Researcher: The target is a Rieske domain-containing protein from Bacteroidota, possibly just one domain of it: MGSKKYAWHKVAVGAAELQWTPGEIAEVEVDGKKICVARWQDQWFGFAHSCPHAGAPMTDAYVSGGCQVVCPVHHLKFNLKNGGRDVNGEGYTLRTYPVEVREDGIYVGMEEAGKGFFSKWF

The starting design is a 69-residue minibinder: QDLLRNPEFREGLEFVRREFREFRRQYRGIMSDEEILRRFVREEYPKFEDHLNSNERLWRMFKRLILNQ

Predicted starting complex, target first:
Amino acid sequence: MGSKKYAWHKVAVGAAELQWTPGEIAEVEVDGKKICVARWQDQWFGFAHSCPHAGAPMTDAYVSGGCQVVCPVHHLKFNLKNGGRDVNGEGYTLRTYPVEVREDGIYVGMEEAGKGFFSKWF
Amino acid sequence: QDLLRNPEFREGLEFVRREFREFRRQYRGIMSDEEILRRFVREEYPKFEDHLNSNERLWRMFKRLILNQ
């Protein structure tokens, strides 16, 4: 796998602008797509708004020890450091997105292959 | 037909197919693959939803490509 190509989208000026849930998750939007963000030990992580198990909104999830987010419906845990793999080994993966904190704001990376595919061919 | 021989097209197609396969797992046994595919576009690529839904020939081509039918 070669290096991935990302389109970077500014989603906030800073962390204080975001609406953090009690579970320490915030929602941002990229081209109409809802994306969750979370922080762990000064690292930022982006992930899918819908739980891959039952579709529950991940804004209802919470950050847990070991850099995990926990879906409240069936309590599946997804490790944000390994690309969102569930820690119970049931084969679910929560889609993750890279997040960069830059001098002028917070950015979410979207893989170009998907957006390019639709915009160029559809 | 000619598009399937284009490396850029194939790379994008395989990427979206992989995304759809992962997305489909949450609806396993709940609804048809076409219904899941419509949800996939709405949730993952909402910018393109209206365009794809407004053109049945385009939708059928897209569905065939993603579902490999």

Where does it sit?

Modeller: Mainly on the target's C-terminal stretch, Ala113 to Phe122, which is mostly helical and exposes Phe117, Phe118, Trp121 and Phe122. The site also includes target Asp31, Lys33, Arg95, Glu111 and the loop around Pro52. All structures and binding effects here are computed, not measured.

Researcher: What does G12L+Q26I+H51K do? In binder helix 1, Gly12 grazes target Ala113 and Phe117, and Gln26 rests on target Pro52. In helix 3, His51 hydrogen-bonds to the backbone of target Phe122.

Modeller: The mutant ranks higher and becomes the running best. Leu12 packs against target Ala113, Gly116, Phe117 and Trp121, Ile26 stays on Pro52, and Lys51 keeps the backbone bond while also packing on Phe122. Added nonpolar contact may outweigh a lost hydrogen bond from binder Arg25 to target Gly91, but no single mutation can take the credit.

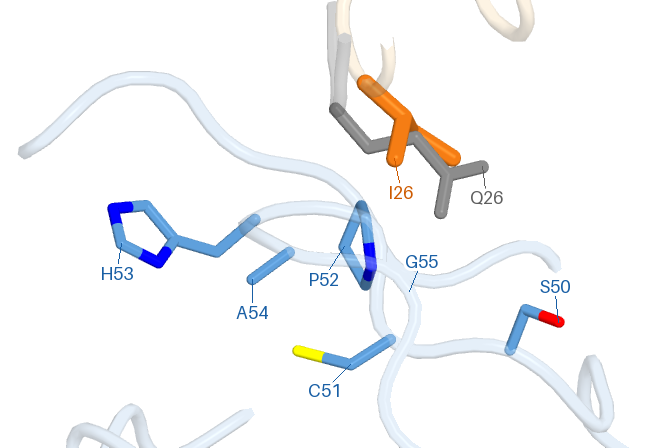
Q26I beside target Ser50 to Gly55, with the old side chain gray, the new one orange and target residues blue. Dashes in these pictures mark polar contacts in a single prediction; only those that persist from model to model count as bonds in the text.

Researcher: And K47I? Binder Lys47, in helix 3, touches target Asp31 and lies near target Lys115.

Modeller: The calculation favors it, so it joins the running best. Ile47 still touches Asp31, and the likely gain is relief from having like charges close together.

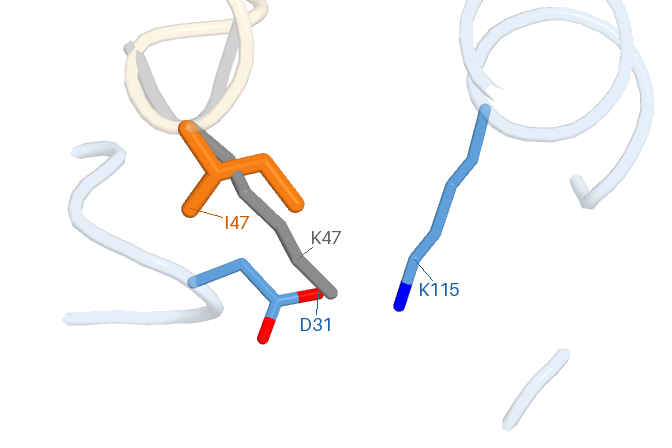
K47I with target Asp31 and Lys115.

Researcher: What about L12A? Binder Leu12 lies against target Ala113, Gly116, Phe117 and Trp121.

Modeller: It ranks about level, and leucine stays. Ala12 touches only Phe117, so leucine's wider contacts appear dispensable.

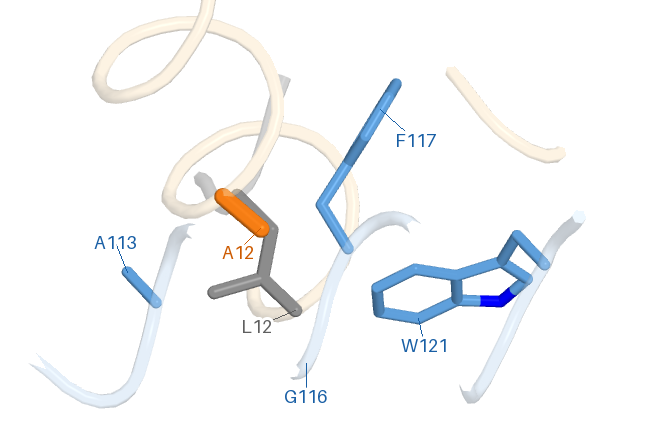
L12A with target Ala113, Gly116, Phe117 and Trp121.

Researcher: How does E44S fare? Glu44, in binder helix 2, forms a salt bridge with target Lys33.

Modeller: It is far less likely to bind, by the model, and is dropped. Ser44 hardly reaches Lys33. A short, neutral side chain cannot replace the charge pair, which probably anchors this side of the interface.

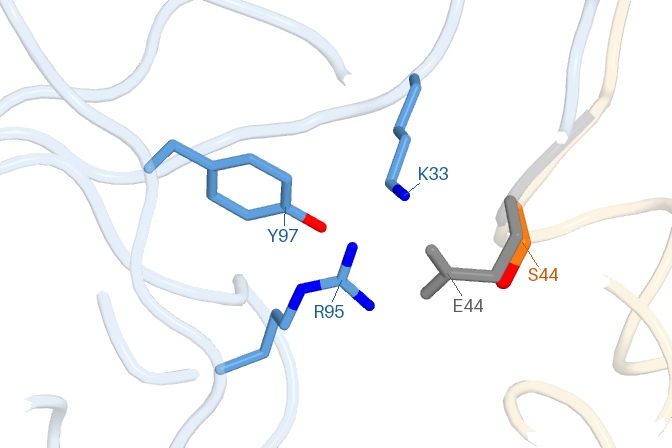
E44S with target Lys33, Arg95 and Tyr97.

Researcher: Take I26Q+Y45L+F48L. Binder Ile26 touches target Pro52 and Ala54. Tyr45, in a binder loop, sits on target Gly114 and Phe118, and Phe48, in helix 3, on target Lys115, Phe118 and Ser119.

Modeller: That is far inferior by the score, and none of it is kept. No reliable binding arrangement emerges. Losing both rings beside target Phe118 could be responsible, though this mutant cannot separate the mutations.

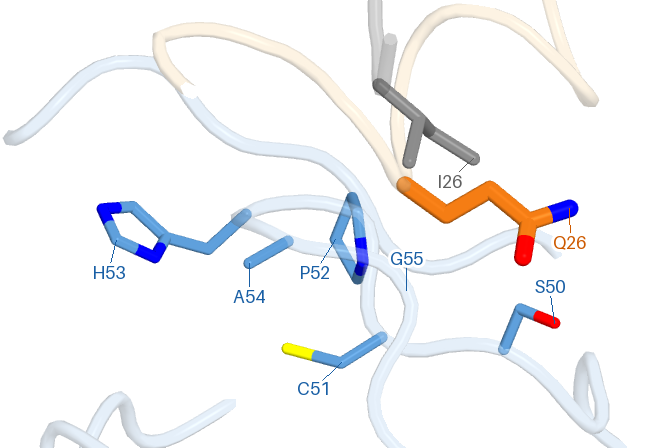
I26Q, overlaid on the earlier design's pose, with target Ser50 to Gly55.

Researcher: What happens with F15Y? Phe15, in binder helix 1, packs against target Glu111, Ala113 and Gly114.

Modeller: The mutant is more likely to bind, by the model, and takes over as the running best. Tyr15 preserves that packing and hydrogen-bonds to target Arg95 and Glu111. The added hydroxyl seems well suited to a spot where the ring meets charged neighbours.

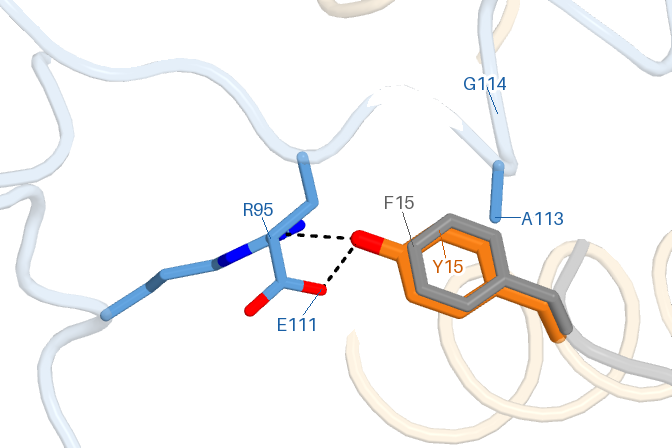
F15Y with target Arg95, Glu111, Ala113 and Gly114.

Researcher: And L12F, replacing the binder leucine that contacts target Ala113, Gly116, Phe117 and Trp121?

Modeller: The calculation strongly disfavors it, so Leu12 remains. The binder has no dependable placement. Since alanine and leucine both fit, a rigid ring may simply be too bulky against the target helix.

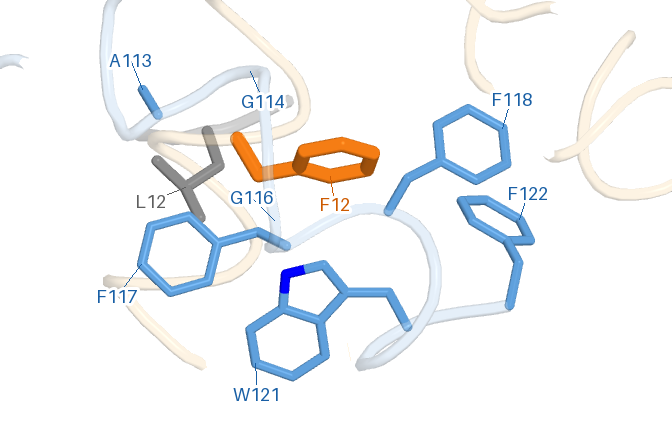
L12F with target Ala113, Gly114, Gly116, Phe117, Phe118, Trp121 and Phe122.

Researcher: Consider I26Q+F48L+L52F. Binder Ile26 meets target Pro52 and Ala54, and Phe48 meets target Lys115, Phe118 and Ser119. Leu52, in helix 3, lies on target Phe118 and Phe122.

Modeller: It ranks much lower and is set aside. The predicted complex is too uncertain to read contacts from. Swapping ring and leucine may spoil the fit around target Phe118, but I26Q could also contribute.

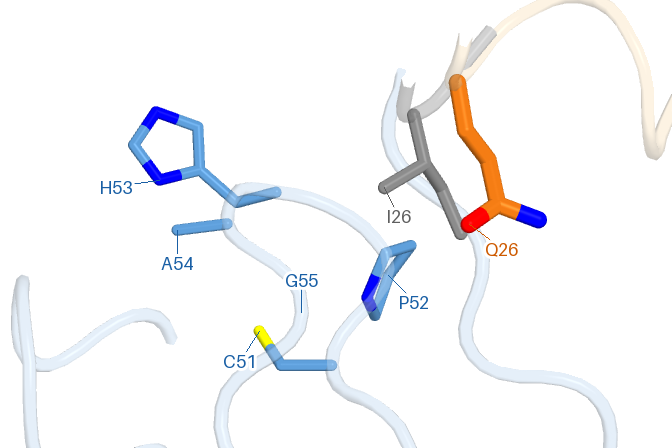
I26Q with target Cys51 to Gly55.

Researcher: What of L52Y alone, at that binder leucine on target Phe118 and Phe122?

Modeller: It is inferior by the score, and leucine is retained. Tyr52 still packs on Phe118, but trades packing on Phe122 for a hydrogen bond to its backbone. Perhaps a compact, nonpolar side chain suits these rings better.

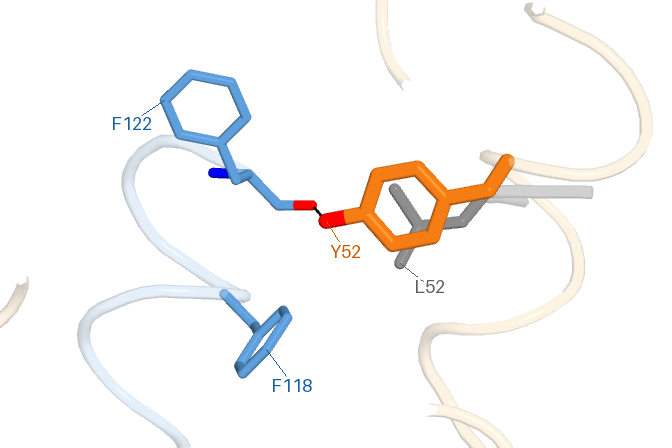
L52Y with target Phe118 and Phe122.

Researcher: How about L12E+E19Y+F62I? Binder Leu12 contacts target Ala113, Gly116, Phe117 and Trp121. Glu19, in helix 1, forms a salt bridge with target Arg95, and Phe62, in helix 4, touches target Phe117, Phe118 and Phe122.

Modeller: By the model, this mutant is much less likely to bind, and the running best stands. Glu12 pairs with target Lys120 and hydrogen-bonds to Trp121. Tyr19 hydrogen-bonds to target Lys33, Arg95 and Tyr97, while Ile62 keeps only Phe118. The new polar bonds may not repay the lost Arg95 salt bridge and thinner aromatic packing, though the blame cannot be divided.

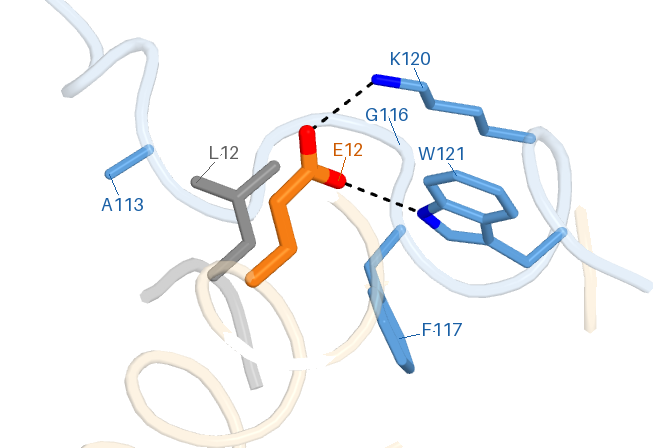
L12E with target Ala113, Gly116, Phe117, Lys120 and Trp121.

Researcher: And L12N, again at the binder leucine facing target Ala113, Gly116, Phe117 and Trp121?

Modeller: It ranks lower and is not adopted. Asn12 touches only Ala113 and Phe117. Alanine makes even less contact without a penalty, so the likelier cost is a polar amide against a nonpolar surface.

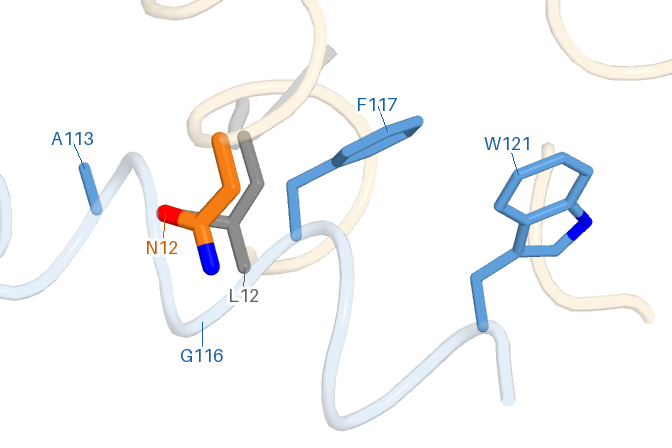
L12N with target Ala113, Gly116, Phe117 and Trp121.

Researcher: What does E8M do? Glu8, in binder helix 1, packs on target Lys120 and Trp121 and forms a salt bridge with that lysine.

Modeller: The calculation has no clear preference, so Glu8 stays. Met8 makes no lasting target contact, while binder Phe9 picks up Lys120. This salt bridge seems to matter much less than the one to target Lys33.

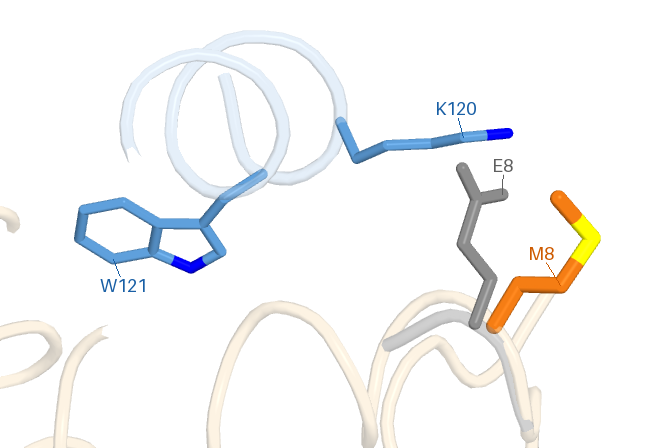
E8M with target Lys120 and Trp121.

Researcher: What about Y45L by itself? Binder Tyr45 rests on target Gly114 and Phe118.

Modeller: It is heavily disfavored by the calculation and discarded. No trustworthy pose is found. Leucine probably cannot replace a flat ring lying over glycine and against phenylalanine. This mutation alone could account for the result of I26Q+Y45L+F48L.

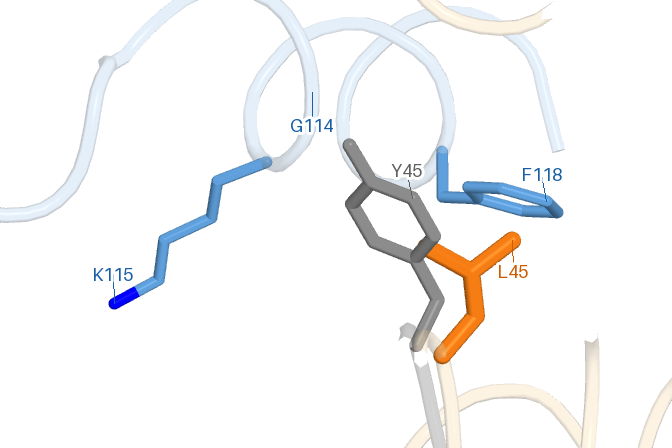
Y45L with target Gly114, Lys115 and Phe118.

Researcher: Take V16L+K51Y+L52F. Val16, in binder helix 1, touches target Phe117 and Phe118. Binder Lys51 packs on target Phe122 and bonds to its backbone, and Leu52 touches target Phe118 and Phe122.

Modeller: The mutant ranks far below the running best, which is unchanged. Its position on the target is unresolved. Each mutation adds bulk near the target's phenylalanines, so crowding is plausible, but no culprit is isolated.

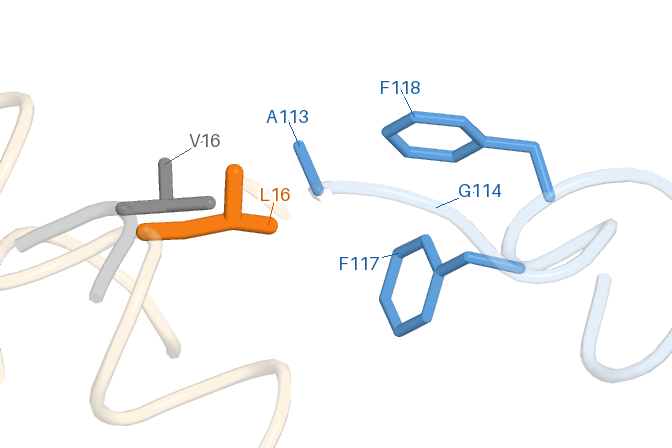
V16L with target Ala113, Gly114, Phe117 and Phe118.

Researcher: And F9L+Y15K+E43F? Phe9, in binder helix 1, packs on target Phe117 and Trp121. Binder Tyr15 bonds to target Arg95 and Glu111 and covers Ala113 and Gly114. Glu43, in helix 2, only brushes target Lys33 and Ser50.

Modeller: By the score it is greatly inferior, and it is not carried forward. Leu9 loses Trp121, Lys15 keeps only Ala113, and Phe43 remains marginal. Binder Glu44 gains a salt bridge to target Arg95, but binder Glu19 comes near the like-charged target Glu111. Losing the rings and the tyrosine's hydrogen bonds is a plausible joint cause.

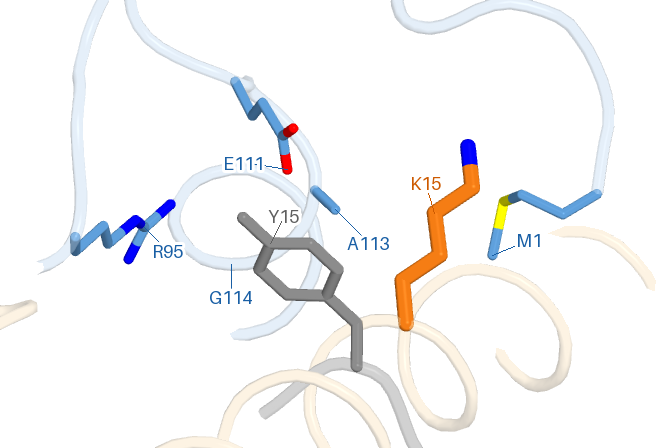
Y15K with target Met1, Arg95, Glu111, Ala113 and Gly114.

Researcher: How does Y45W fare, at the binder tyrosine on target Gly114 and Phe118?

Modeller: The model makes it far less likely to bind, so tyrosine stays. Trp45 keeps both contacts and adds target Lys115, so the contacts do not explain the drop. Taken with Y45L, it suggests a need for tyrosine's particular shape or its hydroxyl.

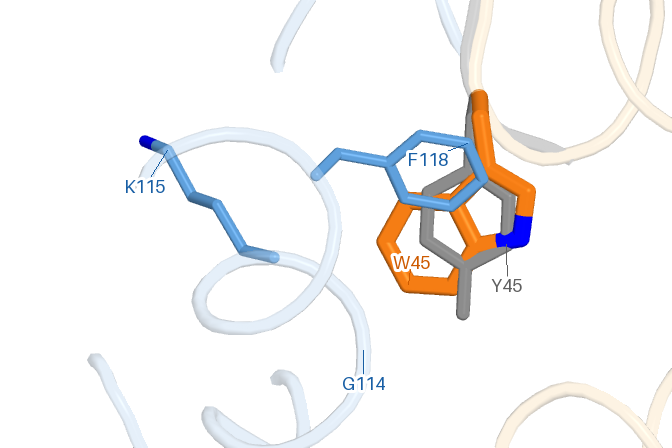
Y45W with target Gly114, Lys115 and Phe118.

Researcher: What about I26Y? Binder Ile26 packs against target Pro52 and Ala54.

Modeller: It ranks much lower and is left out. Tyr26 keeps Pro52 but exchanges Ala54 for target Tyr92. The ring may sit poorly against this loop, although that small change in contacts hardly explains so large a fall.

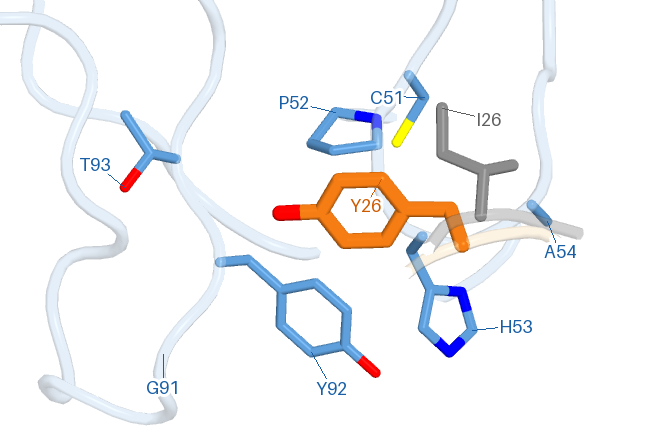
I26Y with target Cys51 to Ala54, Gly91, Tyr92 and Thr93.

Researcher: Which design is best overall?

Modeller: The one carrying G12L+F15Y+Q26I+K47I+H51K, which ranks far higher than the start and has a confidently predicted interface: QDLLRNPEFRELLEYVRREFREFRRIYRGIMSDEEILRRFVREEYPIFEDKLNSNERLWRMFKRLILNQ

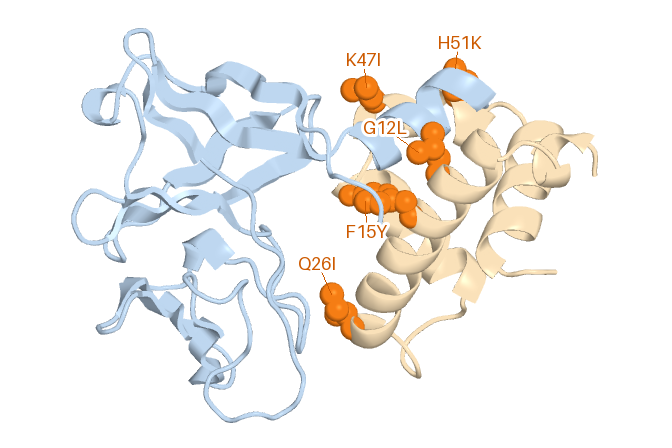
The final complex, with the target pale blue, the binder pale orange and side chains that differ from the start as orange spheres.

Researcher: So what does this target want from a binder?

Modeller: The predictions favor nonpolar cover for target Phe117, Phe118, Trp121 and Phe122. Binder Tyr45 is especially sensitive, with neither leucine nor tryptophan standing in. Position 52 prefers leucine to tyrosine, and position 12 takes leucine or alanine. Binder Phe9, Val16, Phe48 and Phe62 complete the core, though they change only in combinations, so their individual weight is uncertain.

Around that core, the predictions favor binder Glu44 pairing with target Lys33, Tyr15 bonding to target Arg95 and Glu111, and isoleucine over lysine at 47, near target Lys115. The best design also has Ile26 on target Pro52 and Glu19 paired with target Arg95, while Glu8 appears replaceable. The calculation argues against phenylalanine or asparagine at binder position 12, tyrosine at 26 and serine at 44, and against assuming that extra contacts make a better design.